# A nanobody against a HAD family hydrolase, mutation by mutation

The starting design is a nanobody (VHH) set against a largely helical surface of a HAD family hydrolase from Hyphomicrobiales.

Target sequence, possibly one domain of the protein: MPRKVVDTLILDLDNTLFDWFAVWYASFEPIYREILKQTGRAEAEIQAEIQNVHRTRRTSEYTFLLEEIEALADSRQRGDIRAKFRDAIELSRQGRDLNLKLYPSVFRSLWRIKDQGTKIVAYTESMAFYSAYRLKRFGLDGVIDIMFSPEDHDMPSGVSVDSMRRLPEEF

Starting binder sequence: QVQLVESGGALVQPGGSLRLSCAASGFSSSLAVYRWYRQAPGKEREWVAGMFQFFGIISYEDSVKGRFTISRDDARNTVYLQMNSLKPEDTAVYYCNVIVTGNYWGQGTQVTVSS

Predicted starting complex, target first:
């Protein structure tokens, strides 16, 4: 380790501070299984459709996935997505909450670096809403000085507040 | 019950090769994430390689790129780590990891690279 005081530390959030894949699996899998249940379609077909939405929206954590899956078009027209996915969304939230944890010693290490006068700049490929939520959950909002992330997506046309389904926690 | 059993660890000379195996059982998921980690004496466990089925991605830690290859045999439900051009700094206990409902680890297999 160099003994010099470093003015700025630049770090990546995902898989550096916490296990992004563990969070992703726990939050995505309940939704994925409910899509299969509601549509009766083959896994390969549903995975291809989801992957296409993820590619188009440049994120694997897309808030409006349920609004853009063609296999759910009838449910969107009927306005019953929220009702059908209620339990799956709750399981997804619980899975995220249980798995969103800093790697051991990260909190203390970042505070020690901050105490030395180092500015901490973070970047992430995760969308701004999720990234800000994660920093608050970790207690890092007073430690990370600047965060760079992709911009959040606008609410898709025809989607109402009552029909939203993948709401992140407000706290 | 998810079980992971590693094998194939051995003592090899620098420049040698080894293939580690991880026999997996107790789960079935097309979303499963398979990873290899290693831990050298007195160091923290570090990620080595990952196979991310849903994403269609295989990724490696920089120091092993081009030398190590992760692969999977669906029929045997086994994940492999082919390690070539081994160096003394590759000496560690190697762990298989899978993410399904939960985060599961094998017991580890010792790889020692020494003259």
């Amino acid at each position: 380790m160099p003994r010099k005081v470093v003015d700025t530390l630049i770090l990546d959030l995902d898989n550096t501070l916490f296990d992004w894949f563990a969070v992703w699996y726990a939050s995505f899998e309940p939704i994925y299984r409910e899509i299969l249940k509601q549509t009766g379609r083959a896994e390969a077909e549903i995975q291809a459709e989801i992957q296409n939405v993820h590619r188009t929206r440049r994120t694997s954590e897309y808030t409006f996935l349920l609004e853009e899956i063609e296999a759910l078009a009838d449910s969107r027209q009927r306005g019953d997505i929220r009702a059908k996915f209620r339990d799956a969304i709750e399981l997804s939230r619980q899975g995220r909450d249980l798995n969103l944890k800093l790697y051991p010693s990260v909190f203390r290490s970042l505070w020690r670096i901050k105490d030395q006068g180092t500015k901490i700049v973070a970047y992430t490929e995760s969308m701004a809403f999720y990234s800000a939520y994660r920093l608050k959950r970790f207690g890092l909002d007073g430690v990370i000085d600047i965060m760079f992330s992709p911009e959040d997506h606008d609410m898709p046309s025809g989607v109402s507040v009552d029909s939203m389904r993948r709401l992140p926690e407000e706290f | 019950q998810v079980q992971l059993v590693e094998s194939g660890g051995a003592l090899v000379q620098p420049g040698g090769s080894l293939r580690l195996s991880c026999a997996a059982s107790g789960f079935s998921s097309s979303l499963a994430v398979y990873r290899w980690y290693r831990q050298a004496p007195g160091k923290e466990r570090e990620w080595v390689a990952g196979m991310f089925q849903f994403f269609g991605i295989i990724s490696y830690e920089d120091s092993v790129k081009g030398r190590f290859t992760i692969s999977r045999d669906d029929a045997r439900n086994t994940v492999y780590l082919q390690m070539n051009s081994l160096k003394p700094e590759d000496t560690a206990v190697y762990y298989c990891n899978v993410i399904v409902t939960g985060n599961y680890w094998g017991q580890g297999t010792q790889v020692t690279v020494s003259s």

Numbering runs sequentially along each chain, without an antibody scheme. All structures here are computed, and every change in binding is a prediction rather than a measurement.

In CDR1, the binder's Leu31 lies against target Tyr25, Phe28, Glu29 and Tyr32. Nearby, Ser29 hydrogen-bonds to target Tyr25, Ser30 does so to target Glu43 and Gln47, and Arg35 forms a salt bridge with target Asp19. CDR2 brings Phe52, Phe54 and Phe55 to a surface that includes the target's Trp20, Phe21 and Trp24. From CDR3, Ile99 and Val100 meet target Tyr25.

Every mutation is in the binder, and each mutant is built on and compared with the running best.

## 1. Val33→Ile

With Val33→Ile in CDR1, the modelled interface improves. Valine only grazes target Trp24, whereas isoleucine rests against both Phe21 and Trp24. Its extra carbon probably fills space beside these rings. The binder's Thr101 also gains a hydrogen bond to target Glu29. This mutant becomes the running best.

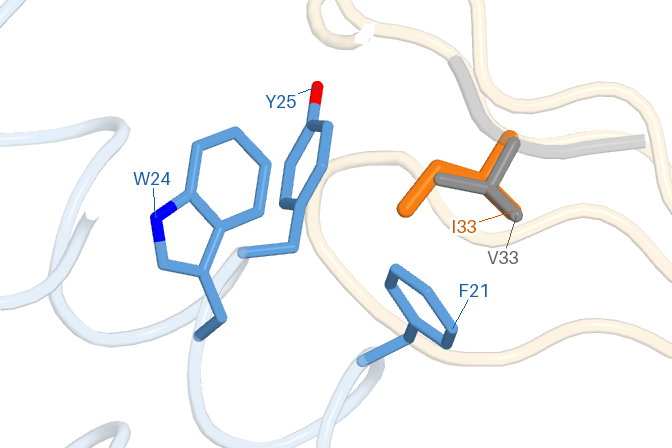
Val33→Ile beside target Phe21, Trp24 and Tyr25, with the old side chain gray, the new one orange and target residues blue. In every panel, a dashed line is a polar contact in that particular model; some don't hold up in repeat predictions, and the text doesn't count them.

## 2. Ser30→Tyr and Val100→Tyr

When Ser30→Tyr is paired with Val100→Tyr, the modelled interface deteriorates sharply. No reliable pose emerges, so new contacts cannot be read. A bulky ring may not fit where serine bonds to target Glu43 and Gln47, but either tyrosine could be responsible. Neither is kept.

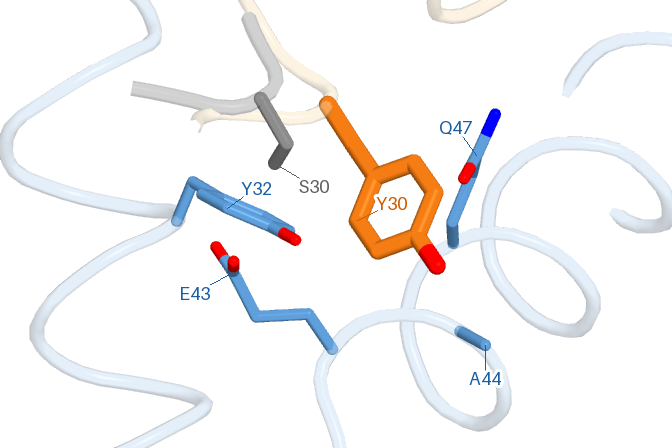
Ser30→Tyr with target Tyr32, Glu43, Ala44 and Gln47.

## 3. Gly56→Gln

Gly56→Gln in CDR2 leaves the modelled interface essentially unchanged. Glycine has no stable contact, and glutamine merely brushes target Gln51, suggesting room for a side chain but little to gain. The running best stands.

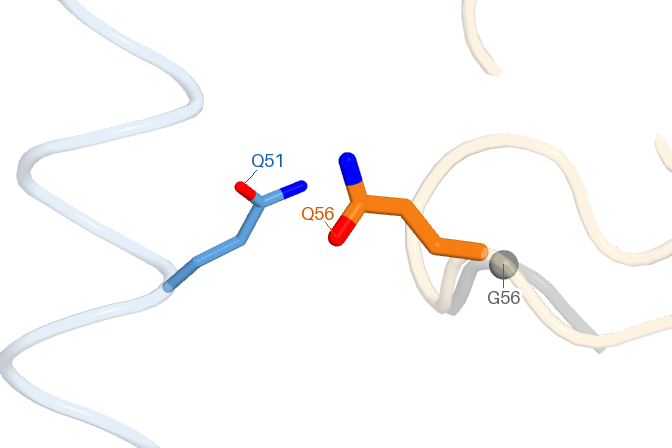
Gly56→Gln near target Gln51.

## 4. Phe55→Asn

The modelled interface deteriorates with Phe55→Asn. The phenyl ring lies against target Trp20, Phe21, Trp24 and Ser60, while the smaller, polar asparagine only skims Gln51, His54 and Ser60. The binder's Phe54 also loses target Trp24 and His54. Uncovering the aromatic patch is the likely cost, and Phe55 stays.

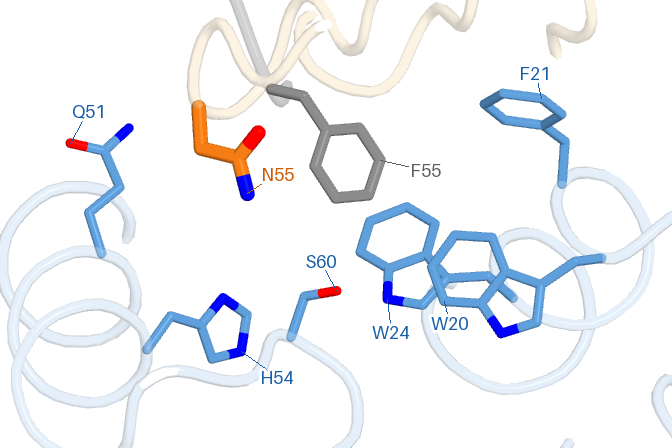
Phe55→Asn among target Trp20, Phe21, Trp24, Gln51, His54 and Ser60.

## 5. Ser29→Asn, Ser30→Arg, Ala32→Gly and Ile99→Thr

Under Ser29→Asn, Ser30→Arg, Ala32→Gly and Ile99→Thr together, the modelled interface deteriorates greatly. Asn29 and Arg30 keep the serines' hydrogen-bond partners, and Gly32 is as marginal a contact as alanine. However, Thr99 holds only target Phe21, giving up Ala22 and Tyr25, and Ile33 loses target Trp24. Thinner hydrophobic packing may explain the result, though no mutation is isolated. The set is dropped.

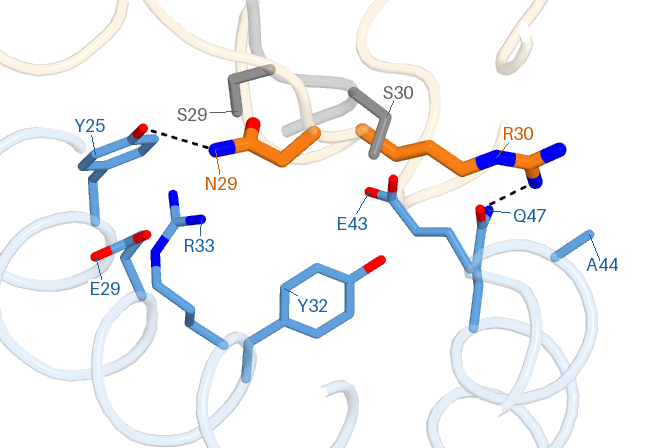
Ser30→Arg and Ser29→Asn with target residues including Tyr25, Glu43 and Gln47.

## 6. Ser30→Tyr, Ala32→Lys, Arg35→Ser and Phe55→Pro

Combining Ser30→Tyr, Ala32→Lys, Arg35→Ser and Phe55→Pro makes the modelled interface deteriorate severely. The binder has no dependable placement. Serine cannot reproduce Arg35's salt bridge to target Asp19, and proline removes an aromatic ring while constraining the CDR2 backbone. Any of the mutations could contribute, and none is retained.

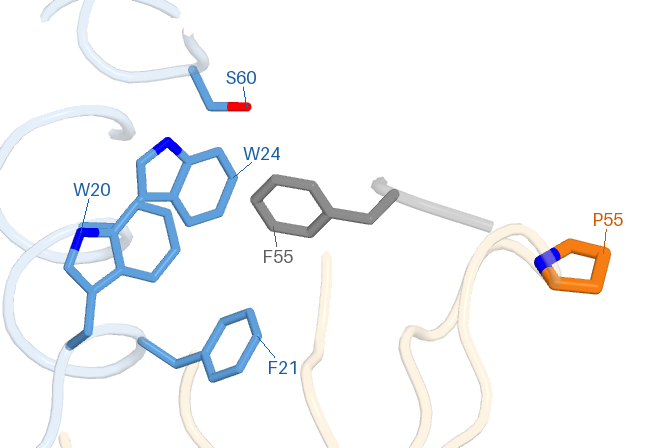
Phe55→Pro, laid onto the earlier design's pose, with target Trp20, Phe21, Trp24 and Ser60.

## 7. Ser29→Arg, Ser30→Phe, Leu31→Phe and Arg35→Tyr

The mutant carrying Ser29→Arg, Ser30→Phe, Leu31→Phe and Arg35→Tyr sees its modelled interface deteriorate steeply. Its pose is uncertain. Enlarging consecutive CDR1 residues may crowd the target's helices, and the charge facing target Asp19 is gone too. These explanations cannot be separated, and the mutant is discarded.

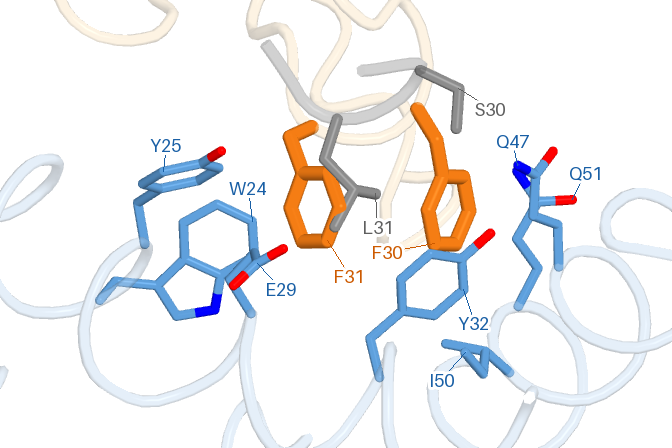
Leu31→Phe and Ser30→Phe with target residues including Trp24, Tyr25, Tyr32 and Gln47.

## 8. Phe54→His and Val100→Leu

With Phe54→His and Val100→Leu, the modelled interface deteriorates markedly. Phenylalanine spans target Trp24, Phe28, Gln47, Ile50, Gln51 and His54. Histidine retains only Gln47, now hydrogen-bonded, and the backbone bond to Gln51, and the binder shifts. Leu100, like valine, hardly meets target Tyr25. Suspicion therefore falls on the lost hydrophobic contacts at position 54, without proof. Both mutations are dropped.

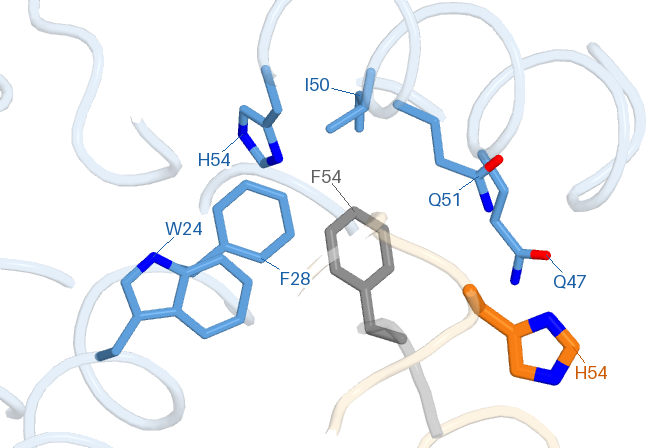
Phe54→His among target Trp24, Phe28, Gln47, Ile50, Gln51 and His54.

## 9. Phe52→Ile

After Phe52→Ile, the modelled interface holds about level. Isoleucine keeps target Phe21 and adds Trp24, but the pose moves and the binder's Phe54 loses target Trp24 and His54. Gains and losses plausibly cancel, and the running best is unchanged.

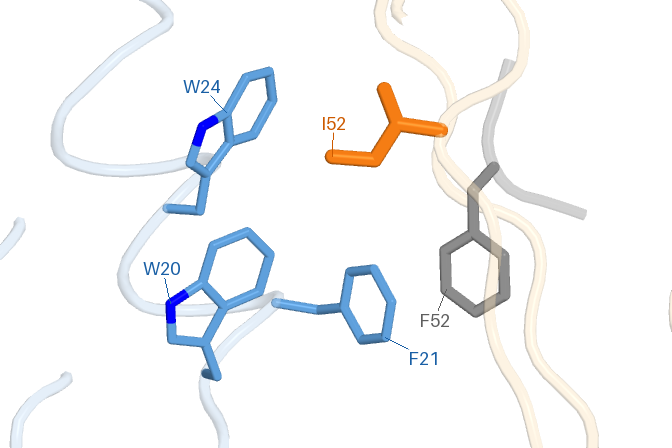
Phe52→Ile beside target Trp20, Phe21 and Trp24.

## 10. Phe54→Ile

Phe54→Ile makes the modelled interface deteriorate heavily. Isoleucine touches target Tyr32 and Gln47 and keeps the backbone bond to Gln51, but lacks the ring's broad reach. The neighbouring Phe55 also comes off target Trp20 and Phe21. In this version of CDR2, hydrophobicity alone seems insufficient, and Phe54 remains.

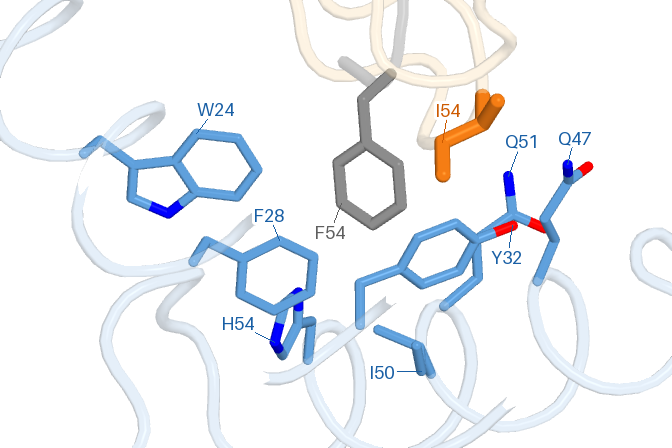
Phe54→Ile with target residues including Trp24, Phe28, Tyr32 and Gln47.

## 11. Asn103→Gln

The modelled interface is much the same with Asn103→Gln in CDR3. Both amides make only glancing contact with target Asp19 and Ala22, so the added length appears to find no new partner. Asn103 stays.

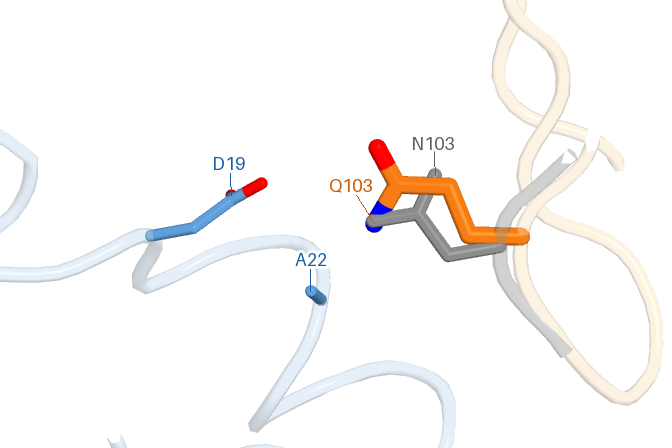
Asn103→Gln near target Asp19 and Ala22.

## 12. Phe54→Val

With Phe54→Val, the modelled interface deteriorates. Valine packs against target Gln47 alone, keeping the backbone bond to Gln51. The pose shifts, and the binder's Leu31 loses target Phe28. Reduced packing is again a likely cause, although the contacts do not explain why valine costs less than isoleucine. The mutation is not kept.

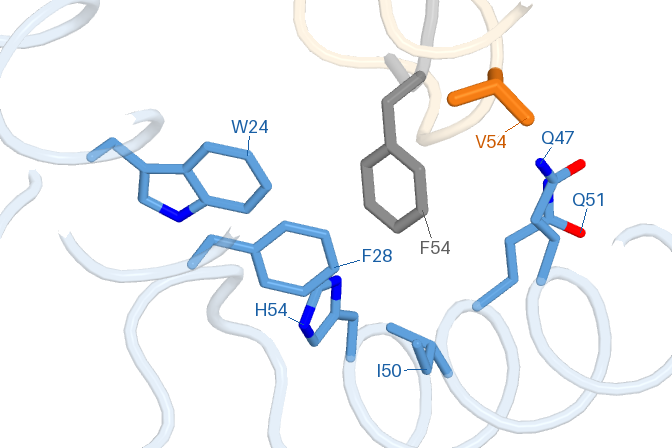
Phe54→Val among target Trp24, Phe28, Gln47, Ile50, Gln51 and His54.

## 13. Leu31→Asn

On its own, Leu31→Asn causes the modelled interface to deteriorate drastically. No trustworthy pose remains. Leucine sits among target Tyr25, Phe28, Glu29 and Tyr32, a mostly aromatic setting that probably offers a polar amide little in return for shedding its water. Leu31 is retained.

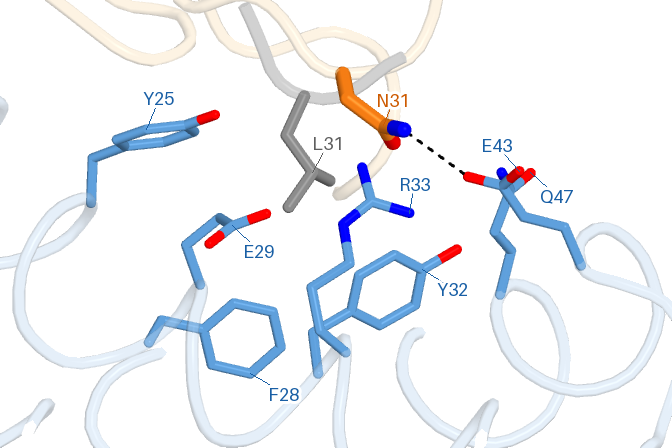
Leu31→Asn with target residues including Tyr25, Phe28, Glu29 and Tyr32.

## 14. Phe52→Ile and Phe55→Asn

When Phe52→Ile and Phe55→Asn come together, the modelled interface improves. Ile52 now covers target Trp20, Phe21 and Trp24, the rings Phe55 had contacted, while Asn55 lightly touches Trp24, Gln51, His54 and Ser60. Framework Trp47 also reaches target Asn15.

Separately, the first mutation was neutral and the second harmful. Removing the ring at 55 may let Ile52 take over the aromatic patch. The pair enters the running best.

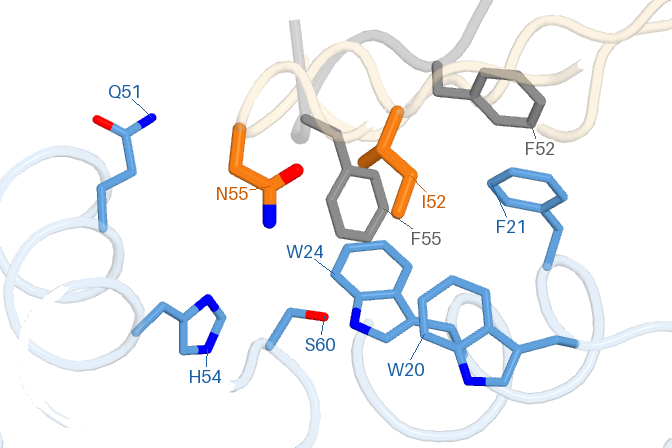
Phe55→Asn and Phe52→Ile with target Trp20, Phe21, Trp24, Gln51, His54 and Ser60.

## 15. Leu31→Met, Phe54→Ile, Gly56→Gln and Ile57→Lys

With Leu31→Met, Phe54→Ile, Gly56→Gln and Ile57→Lys, the modelled interface improves. Flexible Met31 keeps leucine's partners and adds target Trp24. Ile54 retains target Tyr32 and Gln47 but gives up Phe28, Ile50 and Gln51, and Gln56 now rests on Gln51. Lys57 replaces a faint contact with target Ser60 by a salt bridge to Glu125, while Asn55 gains a hydrogen bond to that serine.

Phe54→Ile was very costly earlier, so the altered surroundings may accommodate or outweigh it. No single mutation can take the credit, and all are carried forward.

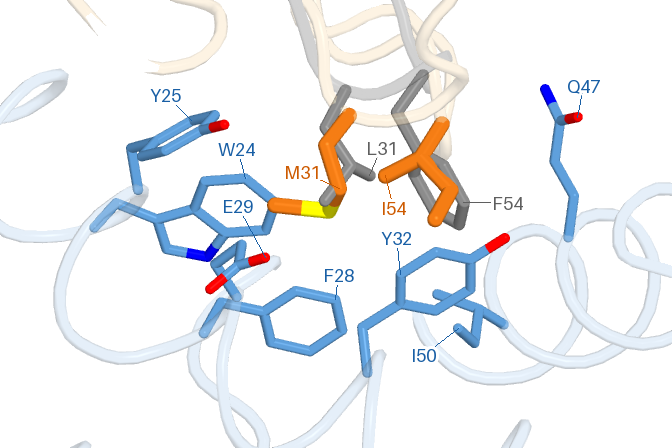
Phe54→Ile and Leu31→Met with target residues including Trp24, Phe28, Tyr32 and Gln47.

## 16. Ile33→Trp

The modelled interface deteriorates sharply with Ile33→Trp. The binder can no longer be placed reliably. Isoleucine already nestles against target Phe21, Trp24 and Tyr25, so a space that welcomed one extra carbon probably cannot hold an indole ring. Ile33 stays.

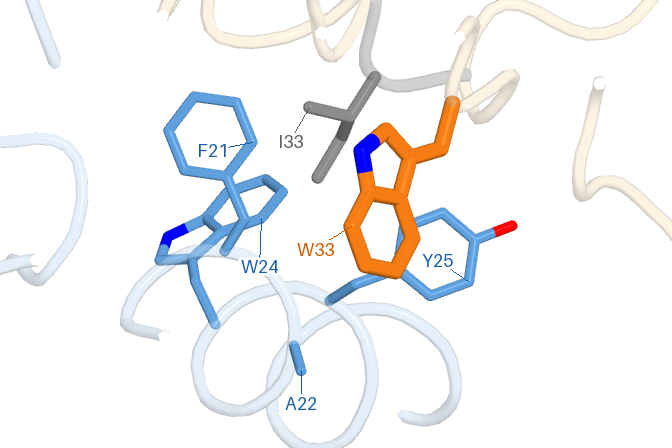
Ile33→Trp beside target Phe21, Ala22, Trp24 and Tyr25.

## 17. Ile54→Glu and Ile99→Phe

Ile54→Glu with Ile99→Phe makes the modelled interface deteriorate greatly. There is no credible pose to inspect. Glutamate may bury a charge where isoleucine meets target Tyr32 and Gln47, and phenylalanine may crowd target Phe21 and Tyr25. Either could be responsible, and neither is kept.

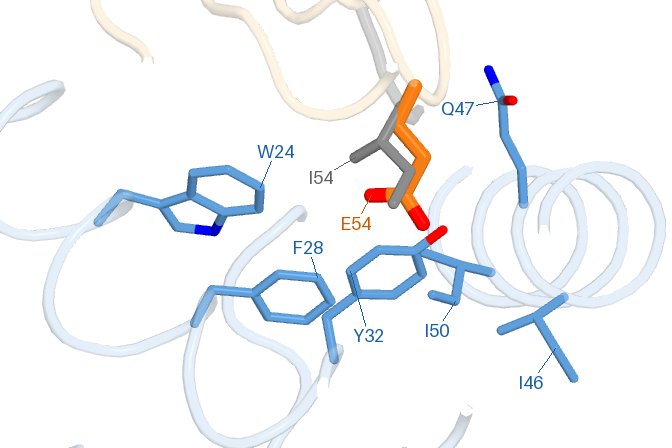
Ile54→Glu, laid onto the earlier design's pose, with target residues including Phe28, Tyr32, Gln47 and Ile50.

## The final design

The best design overall is mutant 15, with a confidently modelled interface that is predicted to be far better than the start's. It carries Leu31→Met, Val33→Ile, Phe52→Ile, Phe54→Ile, Phe55→Asn, Gly56→Gln and Ile57→Lys.

Final sequence: QVQLVESGGALVQPGGSLRLSCAASGFSSSMAIYRWYRQAPGKEREWVAGMIQINQKISYEDSVKGRFTISRDDARNTVYLQMNSLKPEDTAVYYCNVIVTGNYWGQGTQVTVSS

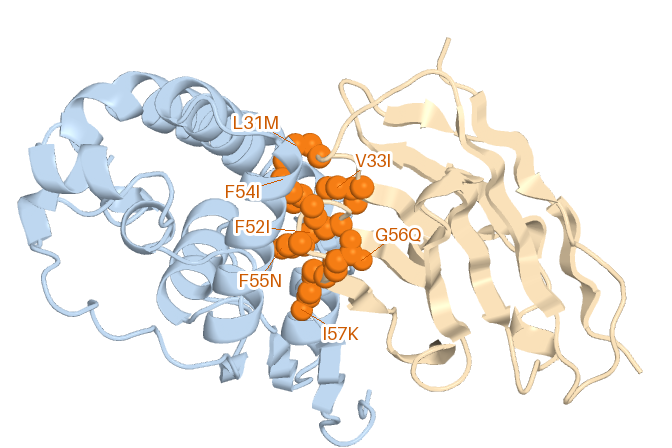
The final complex, with the target pale blue, the binder pale orange and side chains that differ from the start as orange spheres.

## What this target wants from a binder

The predictions favor medium-sized hydrophobic side chains against the target's aromatic stretch from Trp20 to Tyr32: methionine or leucine at binder position 31 and isoleucine at 33, 52 and 99. Framework Trp47 adds cover on target Phe21. The Trp20 patch appears to need either Phe55 or Ile52 paired with Asn55. Position 54 favors phenylalanine in the original loop, with isoleucine succeeding only alongside other mutations.

Around this core, the favored design matches polar partners. Binder Arg35 pairs with target Asp19, Lys57 with Glu125, Ser30 with Tyr32 and Glu43, and Asn55 with His54 and Ser60, though these bonds were not tested individually. Framework Asp62 hydrogen-bonds to target Tyr123 but sits near the like-charged Asp12, a possible liability.

The predictions argue against asparagine at 31, tryptophan at 33 and removing the ring at 54 or 55 without supporting changes. Less certainly, since they appeared only in combinations, they disfavor bulky residues at 30, loss of Arg35, and polar or charged residues at 54.